Researcher: An arginine with a proline and another arginine close behind it marks this site on a response regulator from Micrococcales.

The target is: MRRHALRSAVVIEDDDGIRALISAVLERAGLSVIEAANGHDGIEAVHGSDPEIVTVDIRMPGIDGFETTRRIREISDAVVIVLSARAADADEVESLRAGADVYVQKPFRPRELGALIDERLRERA

The starting nanobody, numbered sequentially along its chain, is: QVQLQESGGGLVQPGGSLRLSCAASGFTLVNYLMSWVRQAPGEGREWVSTIDLLDDETYYADSVEGRFTIARDNVKNTLYLLMDSLKSDDTAVYYCARIPWGDSSAVFYYWGQGTQVTVSS

Backbone model:
């Protein structure tokens, strides 16, 4: 019987179309994806699935992506990738302080995000 | 002013094919992510497909992969969705959308009234 590892990711993004696109990138990288439309559901999904990768959008209604990242880091050692439309240096610093591993400014190119994900998965091995 | 106008929908039998068009005005189809999204009666919007216009990389929802093809024609400044092997579950209003560098402006400009696709036996 062939051994296989079911590796998972959580996508936390309130925009339905962007969330689906990020999921497609993660699936192409070989990950099983759980989607969340807000920070609270995202934190629950991380707790329930123990993912390899989490992507977090900074600007969300309710708890924002900084607080979401902070709470996720309290329960997980996943690679946390923060996505932001803002070009503010303060957002990058705050993301890293909250426990993010990577800060990515939107718009991102799907191929470039995929390459980043592949690199980080290799580094965890 | 950025405008997107969808067309090419219609009534088709299961297994049939359609080509949807999305005519763009006020901008050129370059350096954007362009998407098709659909909405069935009484349901939320469902992402269908995206193309990265910089390198023509394409992405599809699992429900349409292998059956639908997103494409562009720069001469006509038009985005297409080629739909094959249509099923009743594909019945919806289809919208095209632009996702520019920066995510805020595309949300406000990127669809008109859509185009109805009806797949019925």
């Amino acid at each position: 019987m062939r051994r296989h590892a079911l590796r998972s990711a959580v996508v936390i993004e309130d925009d339905d179309g962007i969330r689906a696109l990020i999921s497609a990138v993660l699936e192409r990288a070989g990950l099983s994806v759980i989607e969340a439309a807000n920070g609270h559901d995202g934190i629950e999904a991380v707790h329930g699935s123990d993912p390899e990768i989490v992507t977090v959008d900074i600007r969300m209604p309710g708890i924002d992506g900084f607080e979401t990242t902070r709470r996720i880091r309290e329960i997980s050692d996943a690679v946390v990738i923060v996505l932001s439309a803002r070009a503010a240096d303060a957002d990058e610093v705050e993301s890293l302080r909250a426990g993010a591993d990577v800060y990515v400014q939107k718009p991102f190119r799907p191929r470039e995000l995929g390459a980043l994900i592949d690199e980080r998965l290799r580094e965890r091995a | 002013q950025v405008q997107l106008q969808e067309s090419g929908g219609g009534l088709v039998q299961p297994g049939g094919s359609l080509r949807l068009s999305c005519a763009a005005s006020g901008f050129t189809l370059v350096n954007y992510l362009m998407s098709w999204v659909r909405q069935a009666p009484g349901e939320g919007r469902e992402w269908v497909s995206t193309i990265d216009l910089l390198d023509d990389e394409t992405y599809y929802a699992d429900s349409v992969e292998g059956r639908f093809t997103i494409a562009r024609d720069n001469v006509k400044n038009t985005l297409y969705l080629l739909m094959d092997s249509l099923k009743s579950d594909d019945t919806a209003v289809y919208y095209c959308a632009r996702i520019p560098w920066g995510d805020s402006s595309a949300v406000f400009y990127y669809w008109g009234q859509g185009t109805q696709v009806t797949v019925s036996s």

Where do they meet?

Modeller: Binder CDR2 lies against target Arg109, Pro110 and Arg111 and the helix running past Leu21 to Arg28, while CDR3 reaches target Pro107. Every structure and outcome here is computed, and none has been confirmed by experiment.

Researcher: The first round changes binder Glu57 to Asp and Ser104 to Asp. Glu57 forms salt bridges with target Arg28 and Arg111, while Ser104 has no regular partner. What happens?

Modeller: The pair is predicted to improve binding and becomes the current lead. Asp57 keeps both bridges and rests against Arg111, Asp104 pairs with target Arg86, and binder Tyr59 gains a hydrogen bond to Arg28. A closer fit, the added charge pair or both could be responsible.

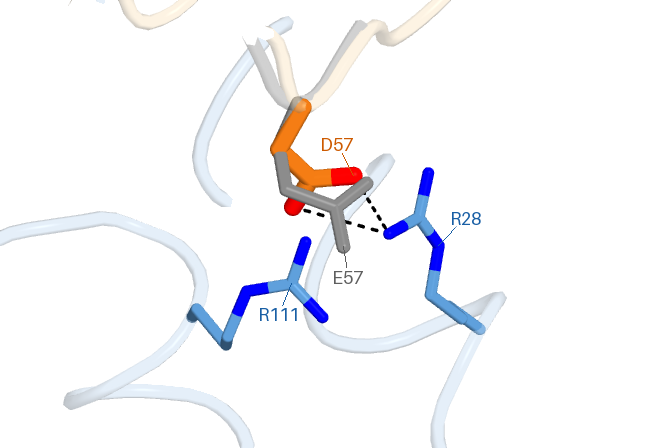
Glu57 to Asp beside target Arg28 and Arg111, with the old side chain gray, the new one orange and target residues blue. In every panel, a dashed line is a polar contact in that particular model; the discussion ignores those that don't recur across predictions.

Researcher: What about binder Asp57 to Tyr, at those bridges, with Tyr109 to Ser? Tyr109, in CDR3, lies against target Asp15 and hydrogen-bonds to it.

Modeller: That is expected to hurt, so the current lead stands. Tyr57 touches both arginines but offers no opposite charge, Ser109 loses Asp15, and Tyr59 loses its hydrogen bond. Either loop could account for the decline.

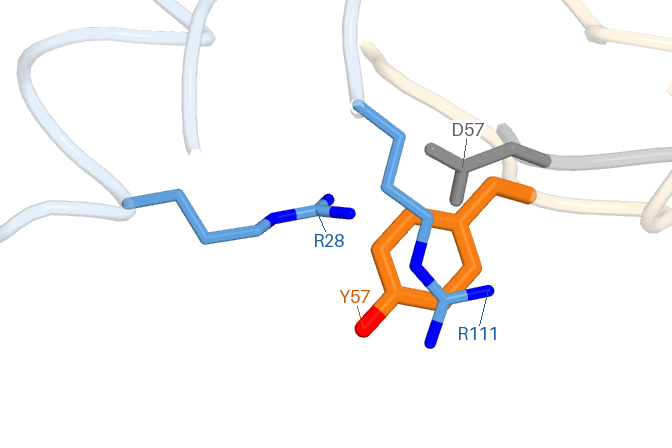
Asp57 to Tyr, with target Arg28 and Arg111.

Researcher: Binder Leu54 leans on target Arg109, and Trp101 on target Pro107 and Phe108. How do Leu54 to Trp and Trp101 to Met fare?

Modeller: Predicted binding is about the same, and neither is kept. Trp54 still meets Arg109, while Met101 retains both partners and adds target Ile18. These nonpolar contacts seem to accept more than one shape.

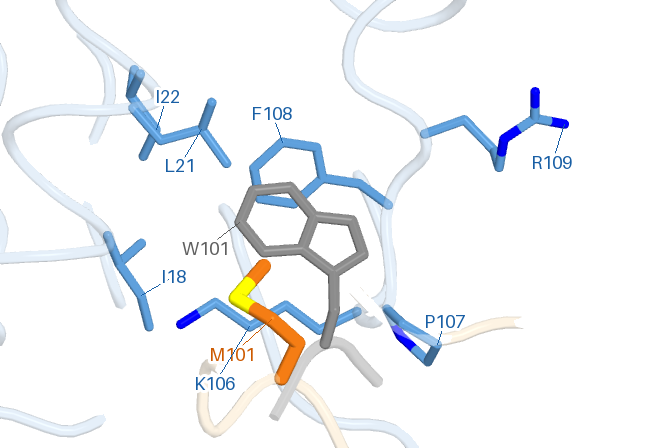
Trp101 to Met among target Ile18, Leu21, Ile22 and Lys106 through Arg109.

Researcher: And Val30 to Ser in CDR1 with Ser105 to Gly in CDR3, where neither old residue holds a contact with the target?

Modeller: Together they are expected to help, and both join the current lead. The new residues have no lasting partners either, so contacts don't explain it. Glycine might let the loop bend more comfortably, but its effect isn't isolated.

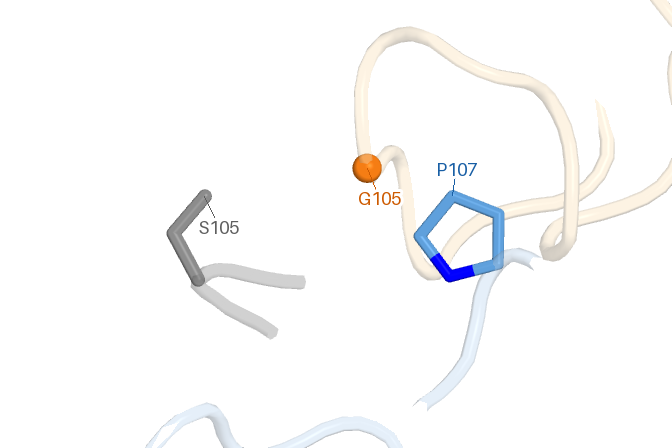
Ser105 to Gly near target Pro107, with the old binder laid onto the new pose.

Researcher: Take binder Asp57 to Ile and Tyr109 to Phe. The aspartate bridges target Arg28 and Arg111, and the tyrosine bonds to target Asp15. What follows?

Modeller: This round is predicted to impair binding severely and is dropped. The nanobody has no reliable placement, so new contacts can't be described. Removing both an acid and a hydroxyl plausibly costs polar interactions in two loops.

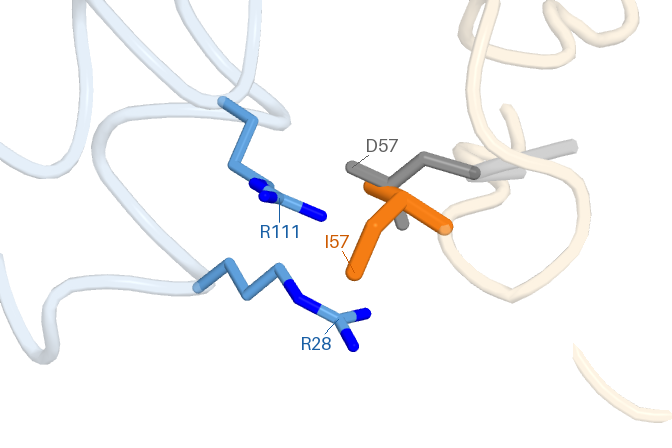
Asp57 to Ile, with target Arg28 and Arg111.

Researcher: Binder Asp55 now forms a salt bridge with target Arg111, and Gly105 has no settled contact. What of Asp55 to Glu with Gly105 to Ser?

Modeller: They are expected to hurt badly, leaving the current lead in place. How this variant sits is uncertain. The charge is preserved, so the longer acid, the loss of glycine's flexibility or both may be to blame.

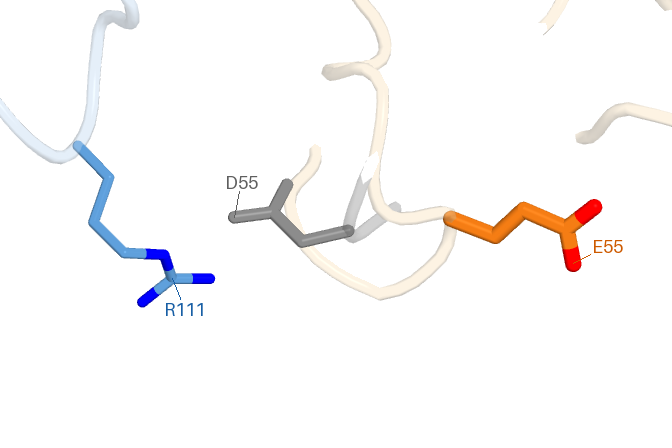
Asp55 to Glu near target Arg111, with the variant laid onto the earlier design's pose.

Researcher: Suppose the edits are binder Asp55 to Asn and Tyr109 to Asp, at the contacts with target Arg111 and Asp15 respectively?

Modeller: Those are predicted to impair binding greatly, and neither carries forward. Asn55 touches Arg111 without a salt bridge, and Asp109 has no stable partner. Binder Asp57 also loses its bridge to target Arg28 and its close fit against Arg111. Neutralizing one acid may unsettle its neighbor, while Asp15 may repel the new one.

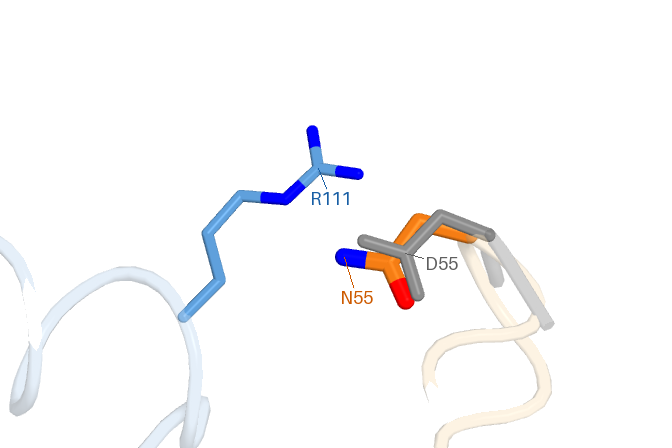
Asp55 to Asn beside target Arg111.

Researcher: Binder Thr50 touches target Leu21. Tyr59 covers target Leu21, Ala24, Val25, Arg28 and Pro110, with a hydrogen bond to Arg28. What do Thr50 to Tyr and Tyr59 to Gln do?

Modeller: The combination is expected to hurt a great deal and is set aside. No dependable arrangement of the complex emerges. Glutamine probably can't replace a ring across that largely nonpolar patch, and tyrosine at 50 may crowd Leu21.

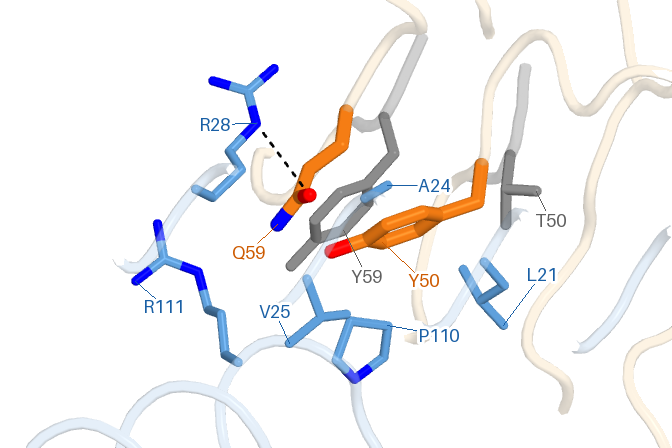
Tyr59 to Gln and Thr50 to Tyr, with target Leu21, Ala24, Val25, Arg28, Pro110 and Arg111.

Researcher: How about binder Asn31 to Asp and Ile99 to Val? Asn31 grazes target Arg109, and Ile99 just brushes target Ile18 and Leu21.

Modeller: Binding is expected to change little, so the current lead remains. Asp31 finds no consistent partner, and Val99 only skims Ile18. Such marginal contacts probably contribute little, and an acid near an arginine doesn't guarantee a salt bridge.

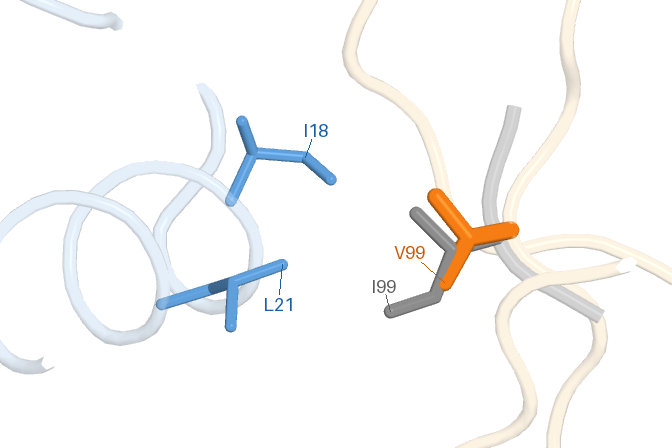
Ile99 to Val, with target Ile18 and Leu21.

Researcher: Binder Asp52 forms a salt bridge with target Arg109, which Asn31 only just reaches. What comes of Asn31 to Trp with Asp52 to Tyr?

Modeller: They are predicted to impair binding sharply and are discarded. The binder's position is unresolved. Losing the acid is a plausible cause, though two bulky rings near Arg109 could also be hard to accommodate.

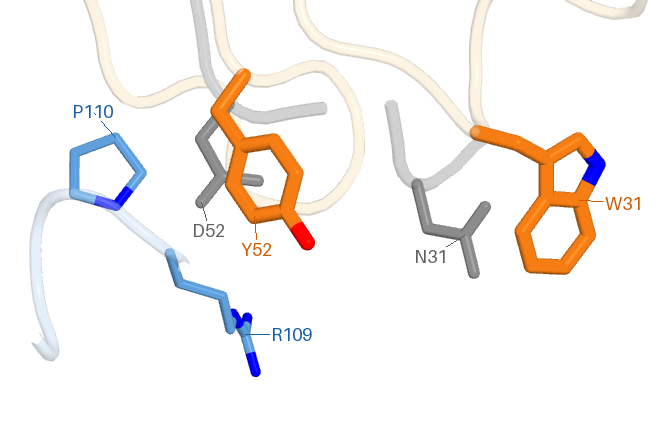
Asp52 to Tyr and Asn31 to Trp, with target Arg109 and Pro110.

Researcher: Consider binder Asp57 to Glu with Asp103 to Tyr. Asp57 bridges target Arg28 and Arg111 and nestles against the latter, while Asp103 has no persistent contact. What is the result?

Modeller: This pair is expected to hurt severely, so both aspartates stay. Glu57 keeps the bridges but not the snug fit, and Tyr103 brushes target Ala85. Those small differences hardly explain so large a drop. Asp103 might matter through loop shape or overall charge.

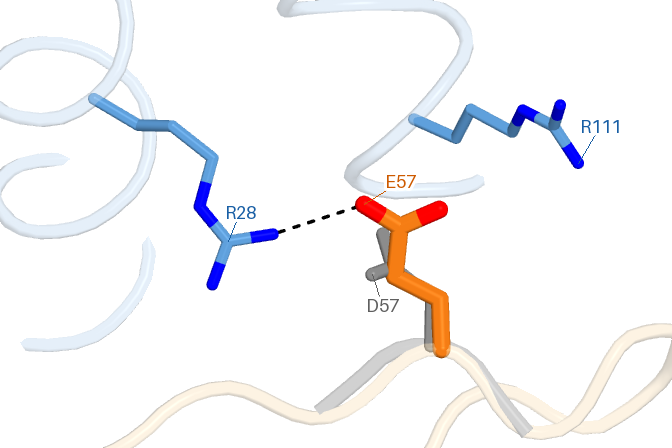
Asp57 to Glu beside target Arg28 and Arg111.

Researcher: And binder Leu54 to Trp with Tyr109 to His, where leucine rests on target Arg109 and tyrosine bonds to target Asp15?

Modeller: Predicted binding holds roughly level, and neither edit is adopted. Trp54 keeps its contact, while His109 lets go of Asp15. That bond may therefore be dispensable, which points toward positions 55 and 57 in the earlier rounds that also changed Tyr109.

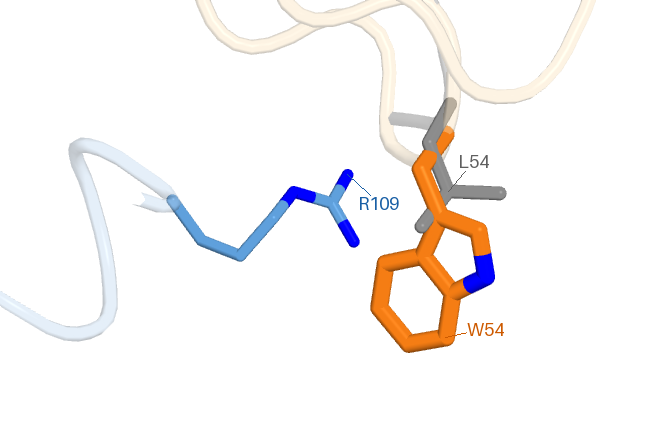
Leu54 to Trp beside target Arg109.

Researcher: Binder Thr58 makes a backbone hydrogen bond to target Arg28, and Pro100 has no regular target contact. What about Thr58 to Gln and Pro100 to Asp?

Modeller: These are predicted to improve binding greatly, and both enter the current lead. Gln58 keeps the backbone bond, Asp100 has no lasting partner, and binder Ile99 now settles against target Ile18. Replacing a rigid proline may let CDR3 fit better, though neither edit can take the credit alone.

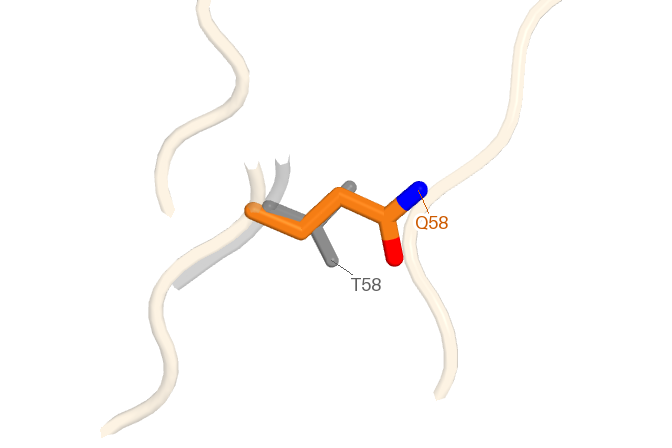
Thr58 to Gln, with no target residue close enough to be drawn.

Researcher: Binder Asp55 now bridges both target Arg109 and Arg111, and Gln58 holds that backbone bond. How do Asp55 to Glu and Gln58 to Thr compare?

Modeller: They are expected to hurt and aren't retained. Glu55 touches and bridges Arg111 alone, while Thr58 preserves the backbone bond. Binder Leu54 loses Arg109, and Tyr59 loses its hydrogen bond to target Arg28. The longer acid may displace CDR2, although removing Gln58 could contribute.

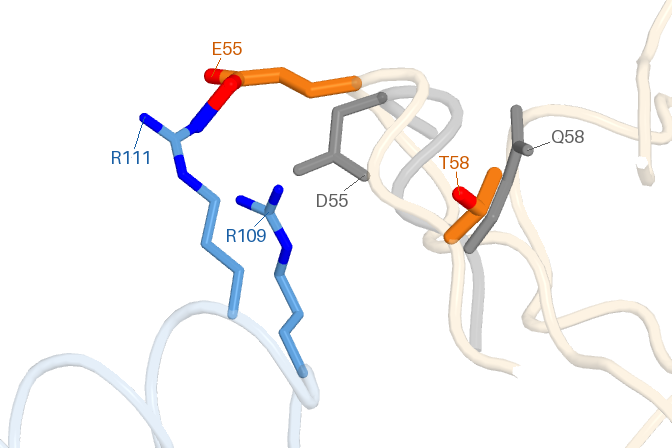
Asp55 to Glu and Gln58 to Thr, with target Arg109 and Arg111.

Researcher: What about binder Asp55 to Pro, at those same bridges, with Gly105 to Ser? Gly105 now lightly touches target Ala85 and Lys106.

Modeller: The round is predicted to impair binding heavily, and the current lead is unchanged. Pro55 makes a backbone hydrogen bond to target Arg111, and Ser105 skims only Ala85. Binder Asp52 gains a bond to Arg111's backbone, and Leu53 gains contact and a backbone bond with target Arg109. However, Leu54 loses Arg109, Asp57 loses its Arg111 bridge, and Tyr59 loses its hydrogen bond. CDR2 appears to rearrange, with new bonds that may not repay the lost charge pairs.

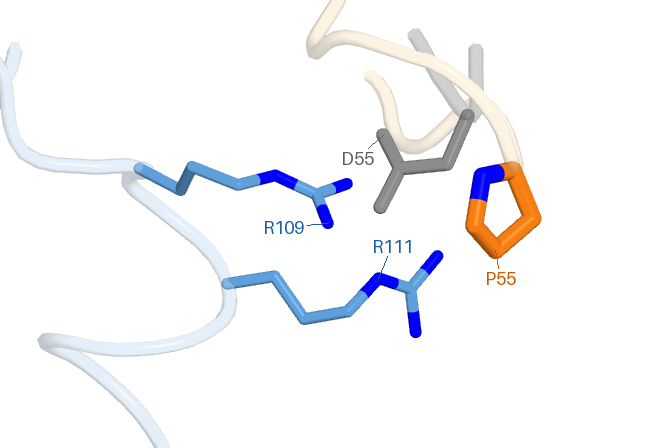
Asp55 to Pro, with target Arg109 and Arg111.

Researcher: Which design ranks best overall?

Modeller: The one carrying Val30 to Ser, Glu57 to Asp, Thr58 to Gln, Pro100 to Asp, Ser104 to Asp and Ser105 to Gly. Together these are predicted to improve binding greatly over the start, with a confidently modelled interface.

Its sequence is: QVQLQESGGGLVQPGGSLRLSCAASGFTLSNYLMSWVRQAPGEGREWVSTIDLLDDDQYYADSVEGRFTIARDNVKNTLYLLMDSLKSDDTAVYYCARIDWGDDGAVFYYWGQGTQVTVSS

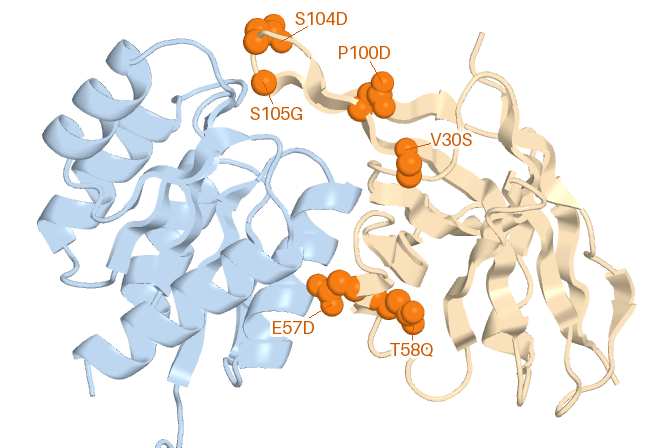
The whole final complex, with the target pale blue, the binder pale orange and side chains that differ from the start as orange spheres.

Researcher: So what does this target want from a binder?

Modeller: The predictions favor short acids at binder positions 52, 55 and 57, facing target Arg109, Arg111 and Arg28. Beside them, they favor aromatic Tyr59 across the target helix, with small Thr50 alongside. In CDR3, the preferred design has Asp100, Asp103, Asp104 and Gly105, with nonpolar side chains at 99 and 101 against target Ile18. Binder positions 54, 101 and 109 appear to tolerate some substitution.

Because the edits come in pairs, these individual preferences remain inferences. The predictions argue most consistently against neutralizing or lengthening Asp55 and Asp57. They also disfavor adding bulky rings around positions 31, 50 and 52, or giving up the ring at 59.